# A nanobody against a nuclear transport factor 2 family protein

The binder covered a surface of the target, a nuclear transport factor 2 family protein, where helices from the start of the chain lay beside strands from further along. All structures and binding outcomes here came from computation, not measurement.

Target sequence: MEAQQLVHKIATTEETKSYLMLVLDAFQNMDYHKLNDLLDEEAYYEDMKKTAFIYKQMQIFKELRKKEDTYLNLSTNICTGCLCNDPQPVFVFTGNNSGLKYAIIIEFTEGEITDIYRCSEQSDWLDGMMPF

Starting nanobody: QVQLQESGGGLVQAGGSLRLTCALSERSSSIFQLGWFRQPPGKEREFVASLFWLSGTTHYTDSVKGRFTISRDNAENTLYLQMNSLKTEDTAVYYCAAKDLFAAFQGEESVYWGQGTQVTVSS

In silico complex, binder last:
């Protein structure tokens, strides 16, 4: 699977690229309020309703801030997952102080975000991911 | 293909000011972060300042906080670094950089670098 084929799995119009970049910017700033404003009220992410998903992000950001992170550096990669041969674009957020990585995959269908989920392959273990 | 060109470097006395300019040859719709790095003599390239394209949020290394200001001009496709209260330890080659969101997915370099501009601060 060539890397060029992966660009078609993410936002391809100028409008959807702008929307994606707003969502990624909210992650970089650890701004769960902005995420809540941007994401579809009726959508599910990681098999949970938006409100539960946002609460999870809030807890992840809280743990990163406990590590003295004030923002996250964004890089991009490819997640091969395993033997499934279906590589996915990955957005990797690295804490500016801790160096801890939180990597996500964003899925699009017909120009809309239909899922956001953790890439365990490229994410570090965050102690607070299971606080409750 | 984005090309970056720095200008505005030179020789300045300690306590003085310089304004560095980075012209981008074009604006890709997927550039999401701009920044300045520097390489002091005999040392590795180090982070100075960055700017998130959409939010405009800025970040600085501790040694330049309060003295340096990163900014941009959307109309001119230009990134700036205003450098005030310069110290001899600010002597370095300064590089601008731009991160592209999609370049890695296209088999390209994800960070574009300029050629660098020399800043020399004399005591």
């Amino acid at each position: 699977m060539e890397a060029q084929q992966l660009v078609h799995k993410i936002a391809t119009t100028e409008e959807t690229k702008s929307y994606l970049m707003l969502v990624l910017d909210a992650f970089q700033n650890m701004d769960y309020h902005k995420l809540n404003d941007l994401l579809d009220e009726e959508a599910y992410y990681e098999d949970m309703k938006k409100t539960a998903f946002i609460y999870k992000q809030m807890q992840i950001f809280k743990e990163l801030r406990k590590k003295e992170d004030t923002y996250l550096n964004l890089s991009t990669n490819i997640c091969t997952g395993c033997l499934c041969n279906d590589p996915q674009p990955v957005f990797v957020f690295t804490g500016n102080n801790s160096g801890l990585k939180y990597a996500i995959i964003i899925e699009f269908t017909e120009g809309e975000i239909t899922d956001i989920y953790r890439c365990s392959e490229q994410s570090d273990w965050l102690d607070g991911m299971m606080p409750f | 293909q984005v090309q970056l060109q720095e200008s505005g470097g030179g020789l300045v006395q300690a306590g003085g000011s310089l304004r560095l300019t980075c012209a981008l040859s074009e604006r890709s719709s997927s550039i999401f972060q701009l920044g300045w790095f520097r390489q002091p003599p005999g040392k590795e390239r180090e982070f100075v300042a960055s700017l998130f394209w959409l939010s405009g949020t800025t970040h600085y290394t501790d040694s330049v906080k309060g003295r340096f200001t990163i900014s941009r001009d959307n109309a001119e496709n230009t990134l700036y670094l205003q450098m005030n209260s310069l110290k001899t330890e600010d002597t370095a080659v300064y590089y601008c950089a731009a991160k592209d969101l999609f370049a890695a997915f296209q088999g390209e370099e994800s960070v574009y670098w300029g050629q660098g501009t020399q800043v020399t601060v004399s005591s």

Numbering is sequential along each chain and follows no antibody scheme. Every edit was made in the binder, on the running best, which was initially the starting nanobody.

## CDR2, CDR3 and the target's helical face

In the first design, F to N at position 52 kept predicted binding about steady. In CDR2, F52 had rested against target Q28, N29 and Y71. Asparagine instead hydrogen-bonded to target D25, while binder F32 gained target M21, L24 and Q28, perhaps offsetting the lost ring. The edit was not kept.

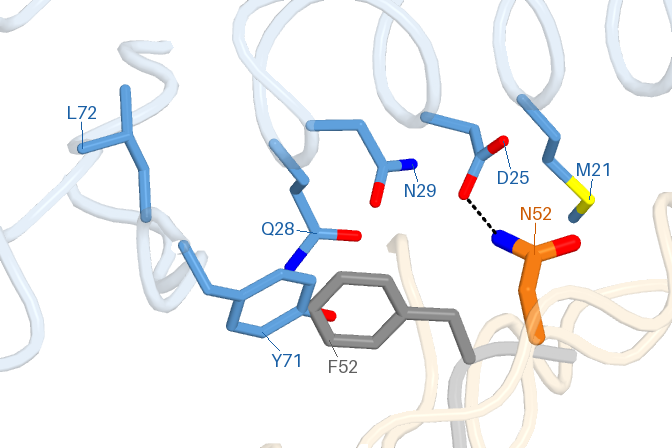
F to N at position 52 near target D25, Q28, N29 and Y71, with the old side chain gray, the new orange and target residues blue. These views use one predicted model apiece and draw its polar contacts as dashes; the description keeps to bonds found in a majority of the models.

With L to M at position 54 and F to Y at position 102, the next design was expected to bind far more weakly than the running best. Binder L54 had covered target M21 and L22, and binder F102 had met target I10, K17 and L20. No reliable pose emerged, and neither edit could be singled out.

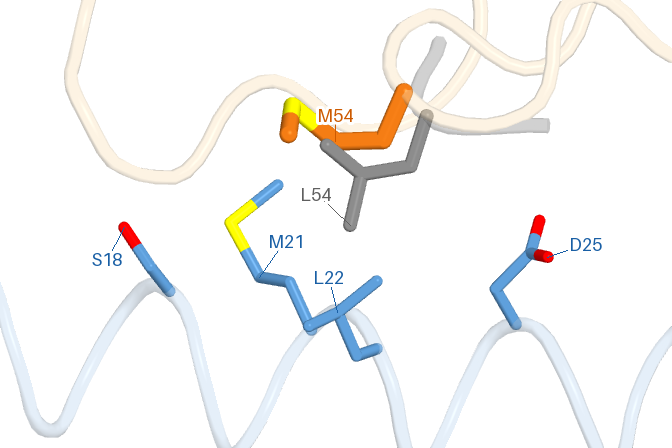
L to M at position 54, laid onto the earlier pose, beside target S18, M21, L22 and D25.

The computed result for L to P at position 101 was weaker binding. This CDR3 leucine had lain against target L24 and F91. The variant could not be placed with confidence, but proline's short reach and constrained backbone may have suited that hydrophobic patch poorly.

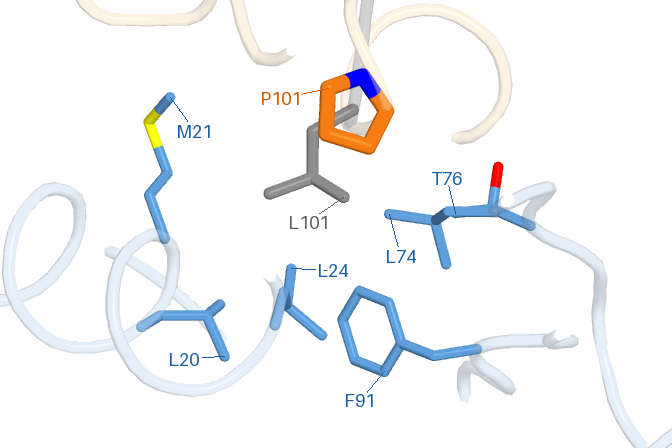
L to P at position 101, with target L20, M21, L24 and F91.

## CDR1 and target E14

When S to M at position 29 was applied, predicted binding weakened sharply. The serine had hydrogen-bonded to target E14. Methionine cannot donate that bond, a plausible cause, although its own placement was uncertain.

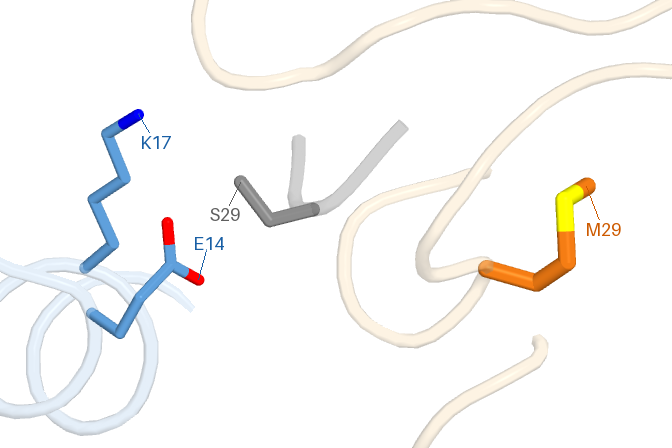
S to M at position 29, laid onto the earlier pose, near target E14 and K17.

Carrying S to Q at position 29 and F to M at position 32, the binder was greatly impaired in modelled binding. The pair replaced both the serine bonded to target E14 and the ring against target L74. No dependable pose showed which mattered more.

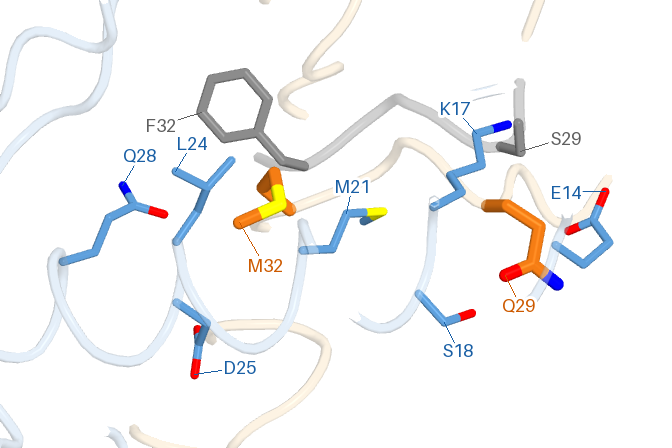
S to Q at position 29 and F to M at position 32, with target E14, K17, M21 and L24.

Together, S to D at position 29 and E to P at position 108 lowered predicted binding greatly, leaving the pose unresolved. Aspartate may have been repelled by the like charge of target E14. Binder E108 had made no consistent contact, but proline there could have reshaped CDR3.

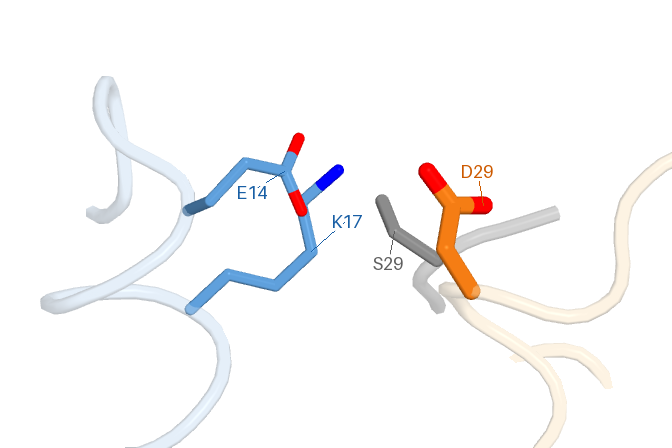
S to D at position 29, beside target E14 and K17.

## The target's strands and the interface rim

A design with F to E at position 32 and F to P at position 105 was expected to bind far more weakly. Binder F105 had nestled among target I10, T76, P89 and F91, with a backbone hydrogen bond to target Q4. The new pose was uncertain, but removing this ring and the one on target L74 probably cost hydrophobic burial.

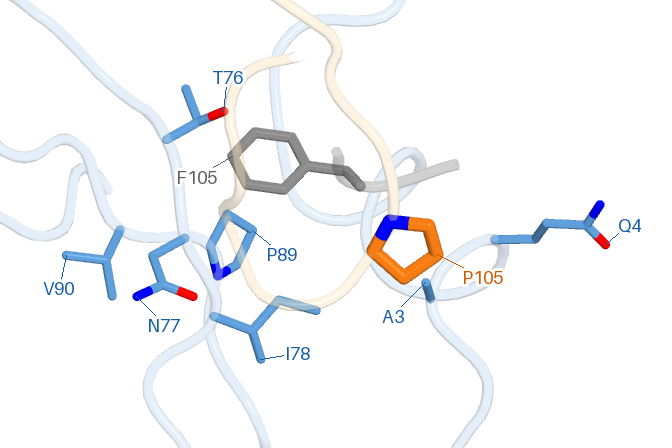
F to P at position 105, laid onto the earlier pose, near target Q4, T76 and P89.

Weaker binding was computed for T to L at position 57 with A to L at position 104. Binder T57 had only grazed target N29, as binder A104 had target A3 and T76. Leucine may have been too bulky at either site, though no trustworthy pose confirmed this.

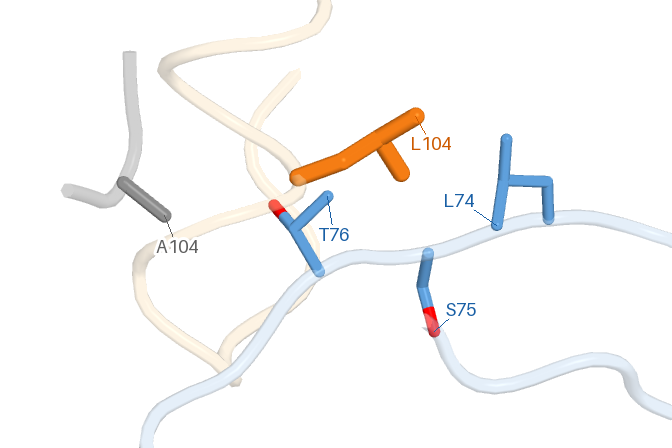
A to L at position 104, laid onto the earlier pose, beside target L74, S75 and T76.

## CDR2 around position 52

When F to H at position 52 was applied, modelled binding weakened. A more polar ring replaced the one against target Q28, N29 and Y71, but with the pose in doubt, contacts offered no explanation. The starting nanobody remained the running best.

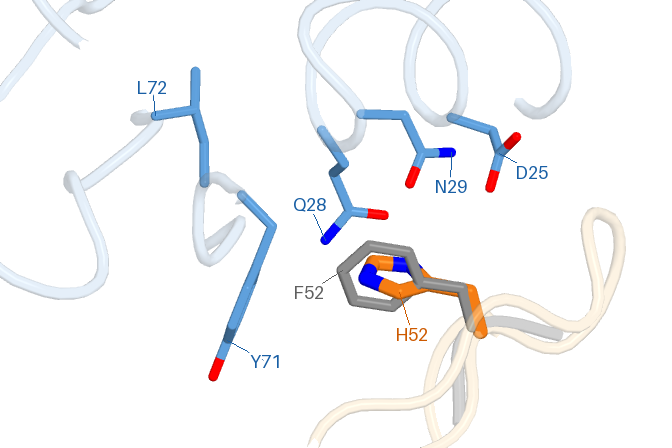
F to H at position 52, laid onto the earlier pose, near target Q28, N29 and Y71.

Carrying F to S at position 52, the binder improved in predicted binding and became the running best. Serine gave up the ring's contacts and hydrogen-bonded to target D25, while binder F32 settled against target M21, L24 and D25. Asparagine had made a similar exchange without benefit, so that bond alone did not explain the gain.

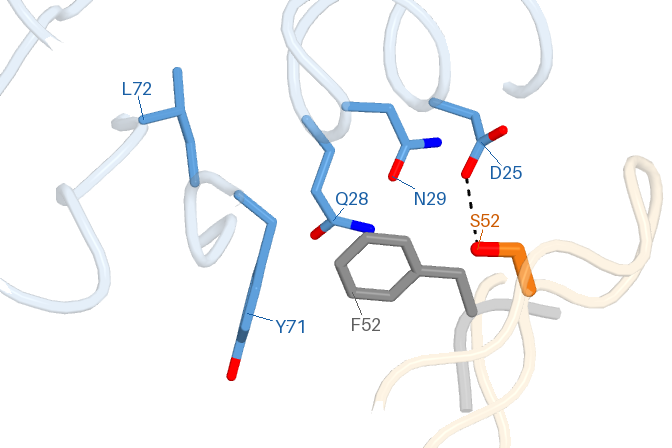
F to S at position 52, with target D25, Q28, N29 and Y71.

## CDR3 between helices and strands

Here K to F at position 99 with Q to S at position 106 raised predicted binding, and both were carried forward. Lysine had hydrogen-bonded to the backbone of target L74, whereas phenylalanine lay along target L74, S75 and T76. Position 106 only brushed the target around V7, before and after, and binder L54 lost target M21. The new packing seemed the likelier cause, but neither edit was tested alone.

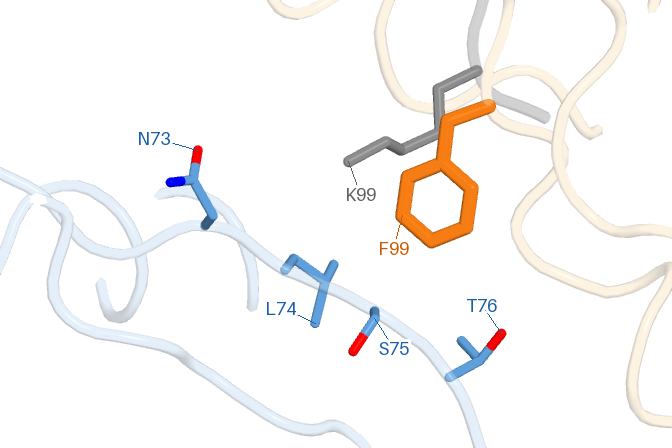
K to F at position 99, beside target N73, L74, S75 and T76.

The design with F to S at position 105 was expected to bind far more weakly than the running best. The ring had bridged helical L6, V7 and I10 and strand residues T76, P89 and F91 of the target. Serine held no lasting contact, and binder L101 lost target M21 and F91, suggesting that the ring also steadied its neighbours.

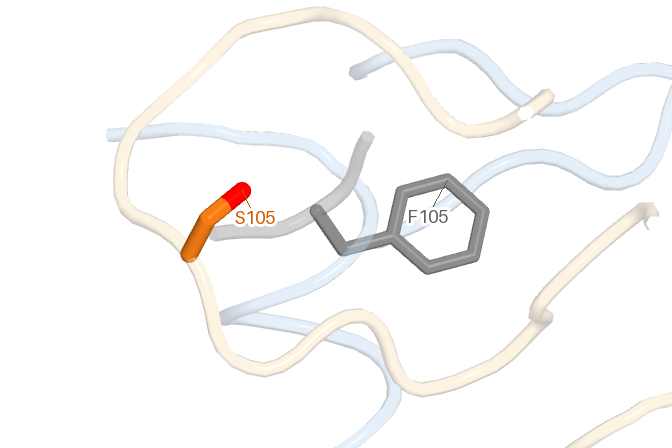
F to S at position 105, with the old binder laid onto the new pose.

Much weaker binding was computed for S to P at position 52 with L to V at position 101. Proline lost the hydrogen bond to target D25. Leucine had reached target L20, M21, L24 and F91, while the shorter valine kept only L24. Either loss could have contributed.

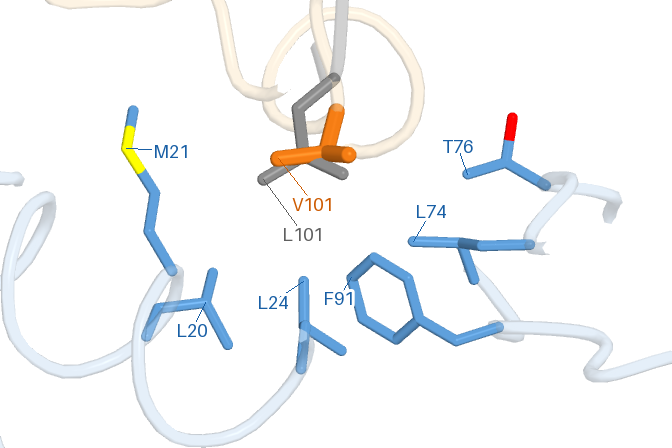
L to V at position 101, with target L20, M21, L24 and F91.

## CDR1 beside target E14 and K17

When S to N at position 30 was applied, predicted binding strengthened, giving a new running best. Serine had only skimmed target K17 and M21. Asparagine hydrogen-bonded to K17, probably because its amide reached further than the hydroxyl.

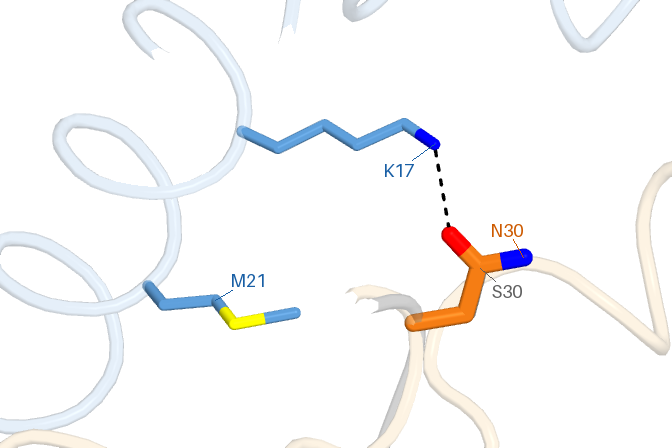
S to N at position 30, beside target K17 and M21.

Carrying S to T at position 29 and F to L at position 105, the binder was impaired in modelled binding. Threonine preserved the bond to target E14. Leucine retained target I10, T76 and F91 but lost L6, V7 and P89, which pointed to an underfilled pocket, although the edits were not separated.

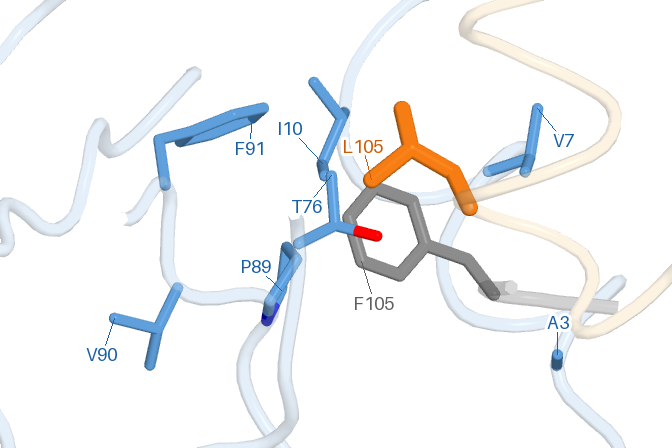
F to L at position 105, among target V7, I10, T76, P89 and F91.

## Binder positions 52 and 105

Combined, S to F at position 52 and F to S at position 105 lowered predicted binding greatly. Binder F52 traded the hydrogen bond for packing against target M21, L22 and D25. Binder S105 was out of the pocket, scarcely reaching target Q4, and the pose shifted, with binder F99 losing target S75 and T76.

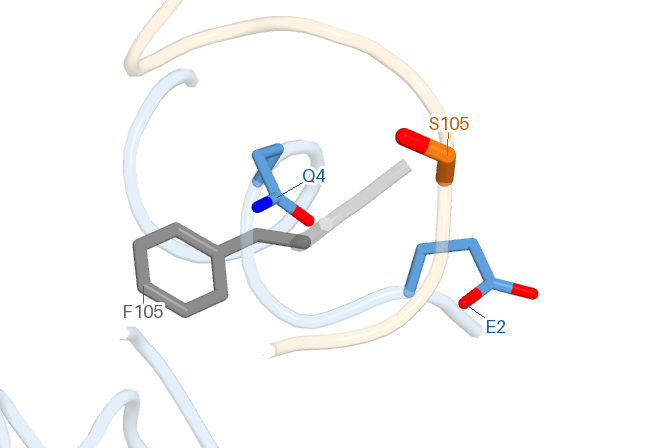
F to S at position 105, with the old binder laid onto the new pose, near target E2 and Q4.

With S to F at position 52 alone, the design was expected to bind about as tightly as the running best, and was not kept. Packing against target M21, L22 and D25 apparently made up for the lost hydrogen bonds from binder S52 and S55 to D25. Serine's earlier advantage thus seemed to depend on the surrounding sequence.

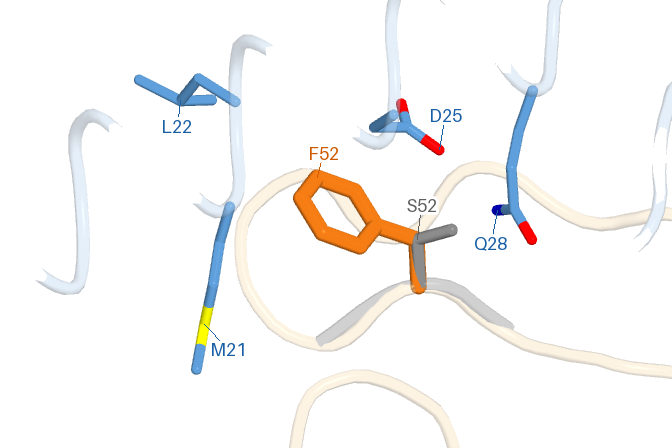
S to F at position 52, with target M21, L22, D25 and Q28.

For F to S at position 105 alone, computed binding was far weaker. Serine made only a glancing contact with target E2, the pose moved, and binder F99 again lost target S75 and T76. Losing this ring was therefore enough to account for the paired design's decline.

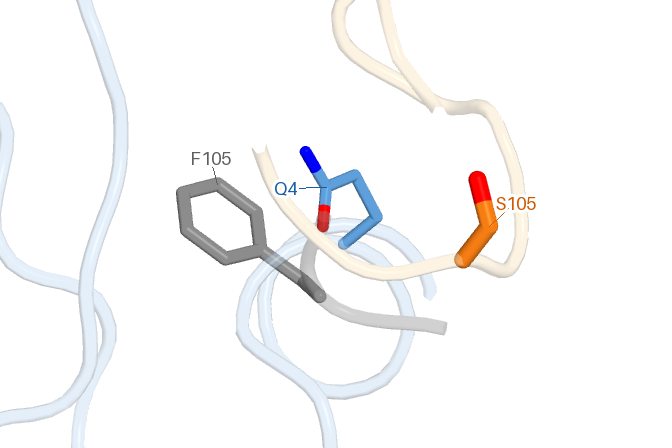
F to S at position 105, with the old binder laid onto the new pose, near target Q4.

## The whole interface

The best design carried S to N at position 30, F to S at position 52, K to F at position 99 and Q to S at position 106. It was predicted to bind far better than the start, with a confidently modelled interface.

Best design: QVQLQESGGGLVQAGGSLRLTCALSERSSNIFQLGWFRQPPGKEREFVASLSWLSGTTHYTDSVKGRFTISRDNAENTLYLQMNSLKTEDTAVYYCAAFDLFAAFSGEESVYWGQGTQVTVSS

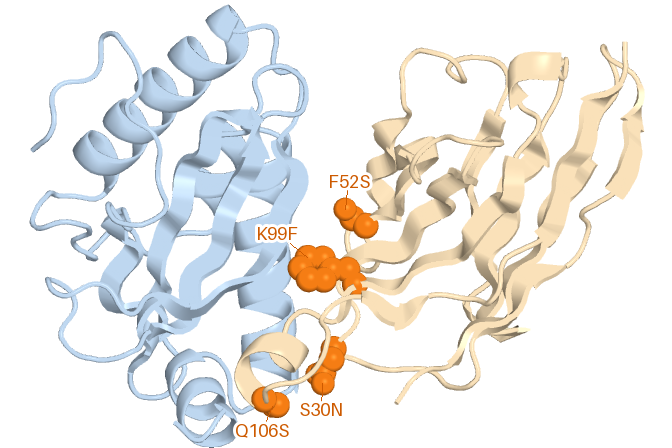
The whole complex, with the target pale blue, the binder pale orange and side chains that differ from the start as orange spheres.

The predictions favored a hydrophobic CDR3 spanning the target's helices and strands. Binder F105 was the clearest anchor, its large ring sitting among target L6, V7, I10, T76, P89 and F91. Around it, binder L101 reached target L24 and F91, F102 lay on target K17 and L20, and F99 followed the strand from target L74 to T76.

Along the helical face, they favored short, neutral hydrogen-bonding side chains: binder S29 for target E14, N30 for target K17, and S52 and S55 for target D25, with binder F32 packed nearby. Position 52 also accommodated asparagine or phenylalanine, depending on the background. The predictions argued against serine at 105, proline at 101, methionine at 29 and histidine at 52, each of which weakened modelled binding on its own.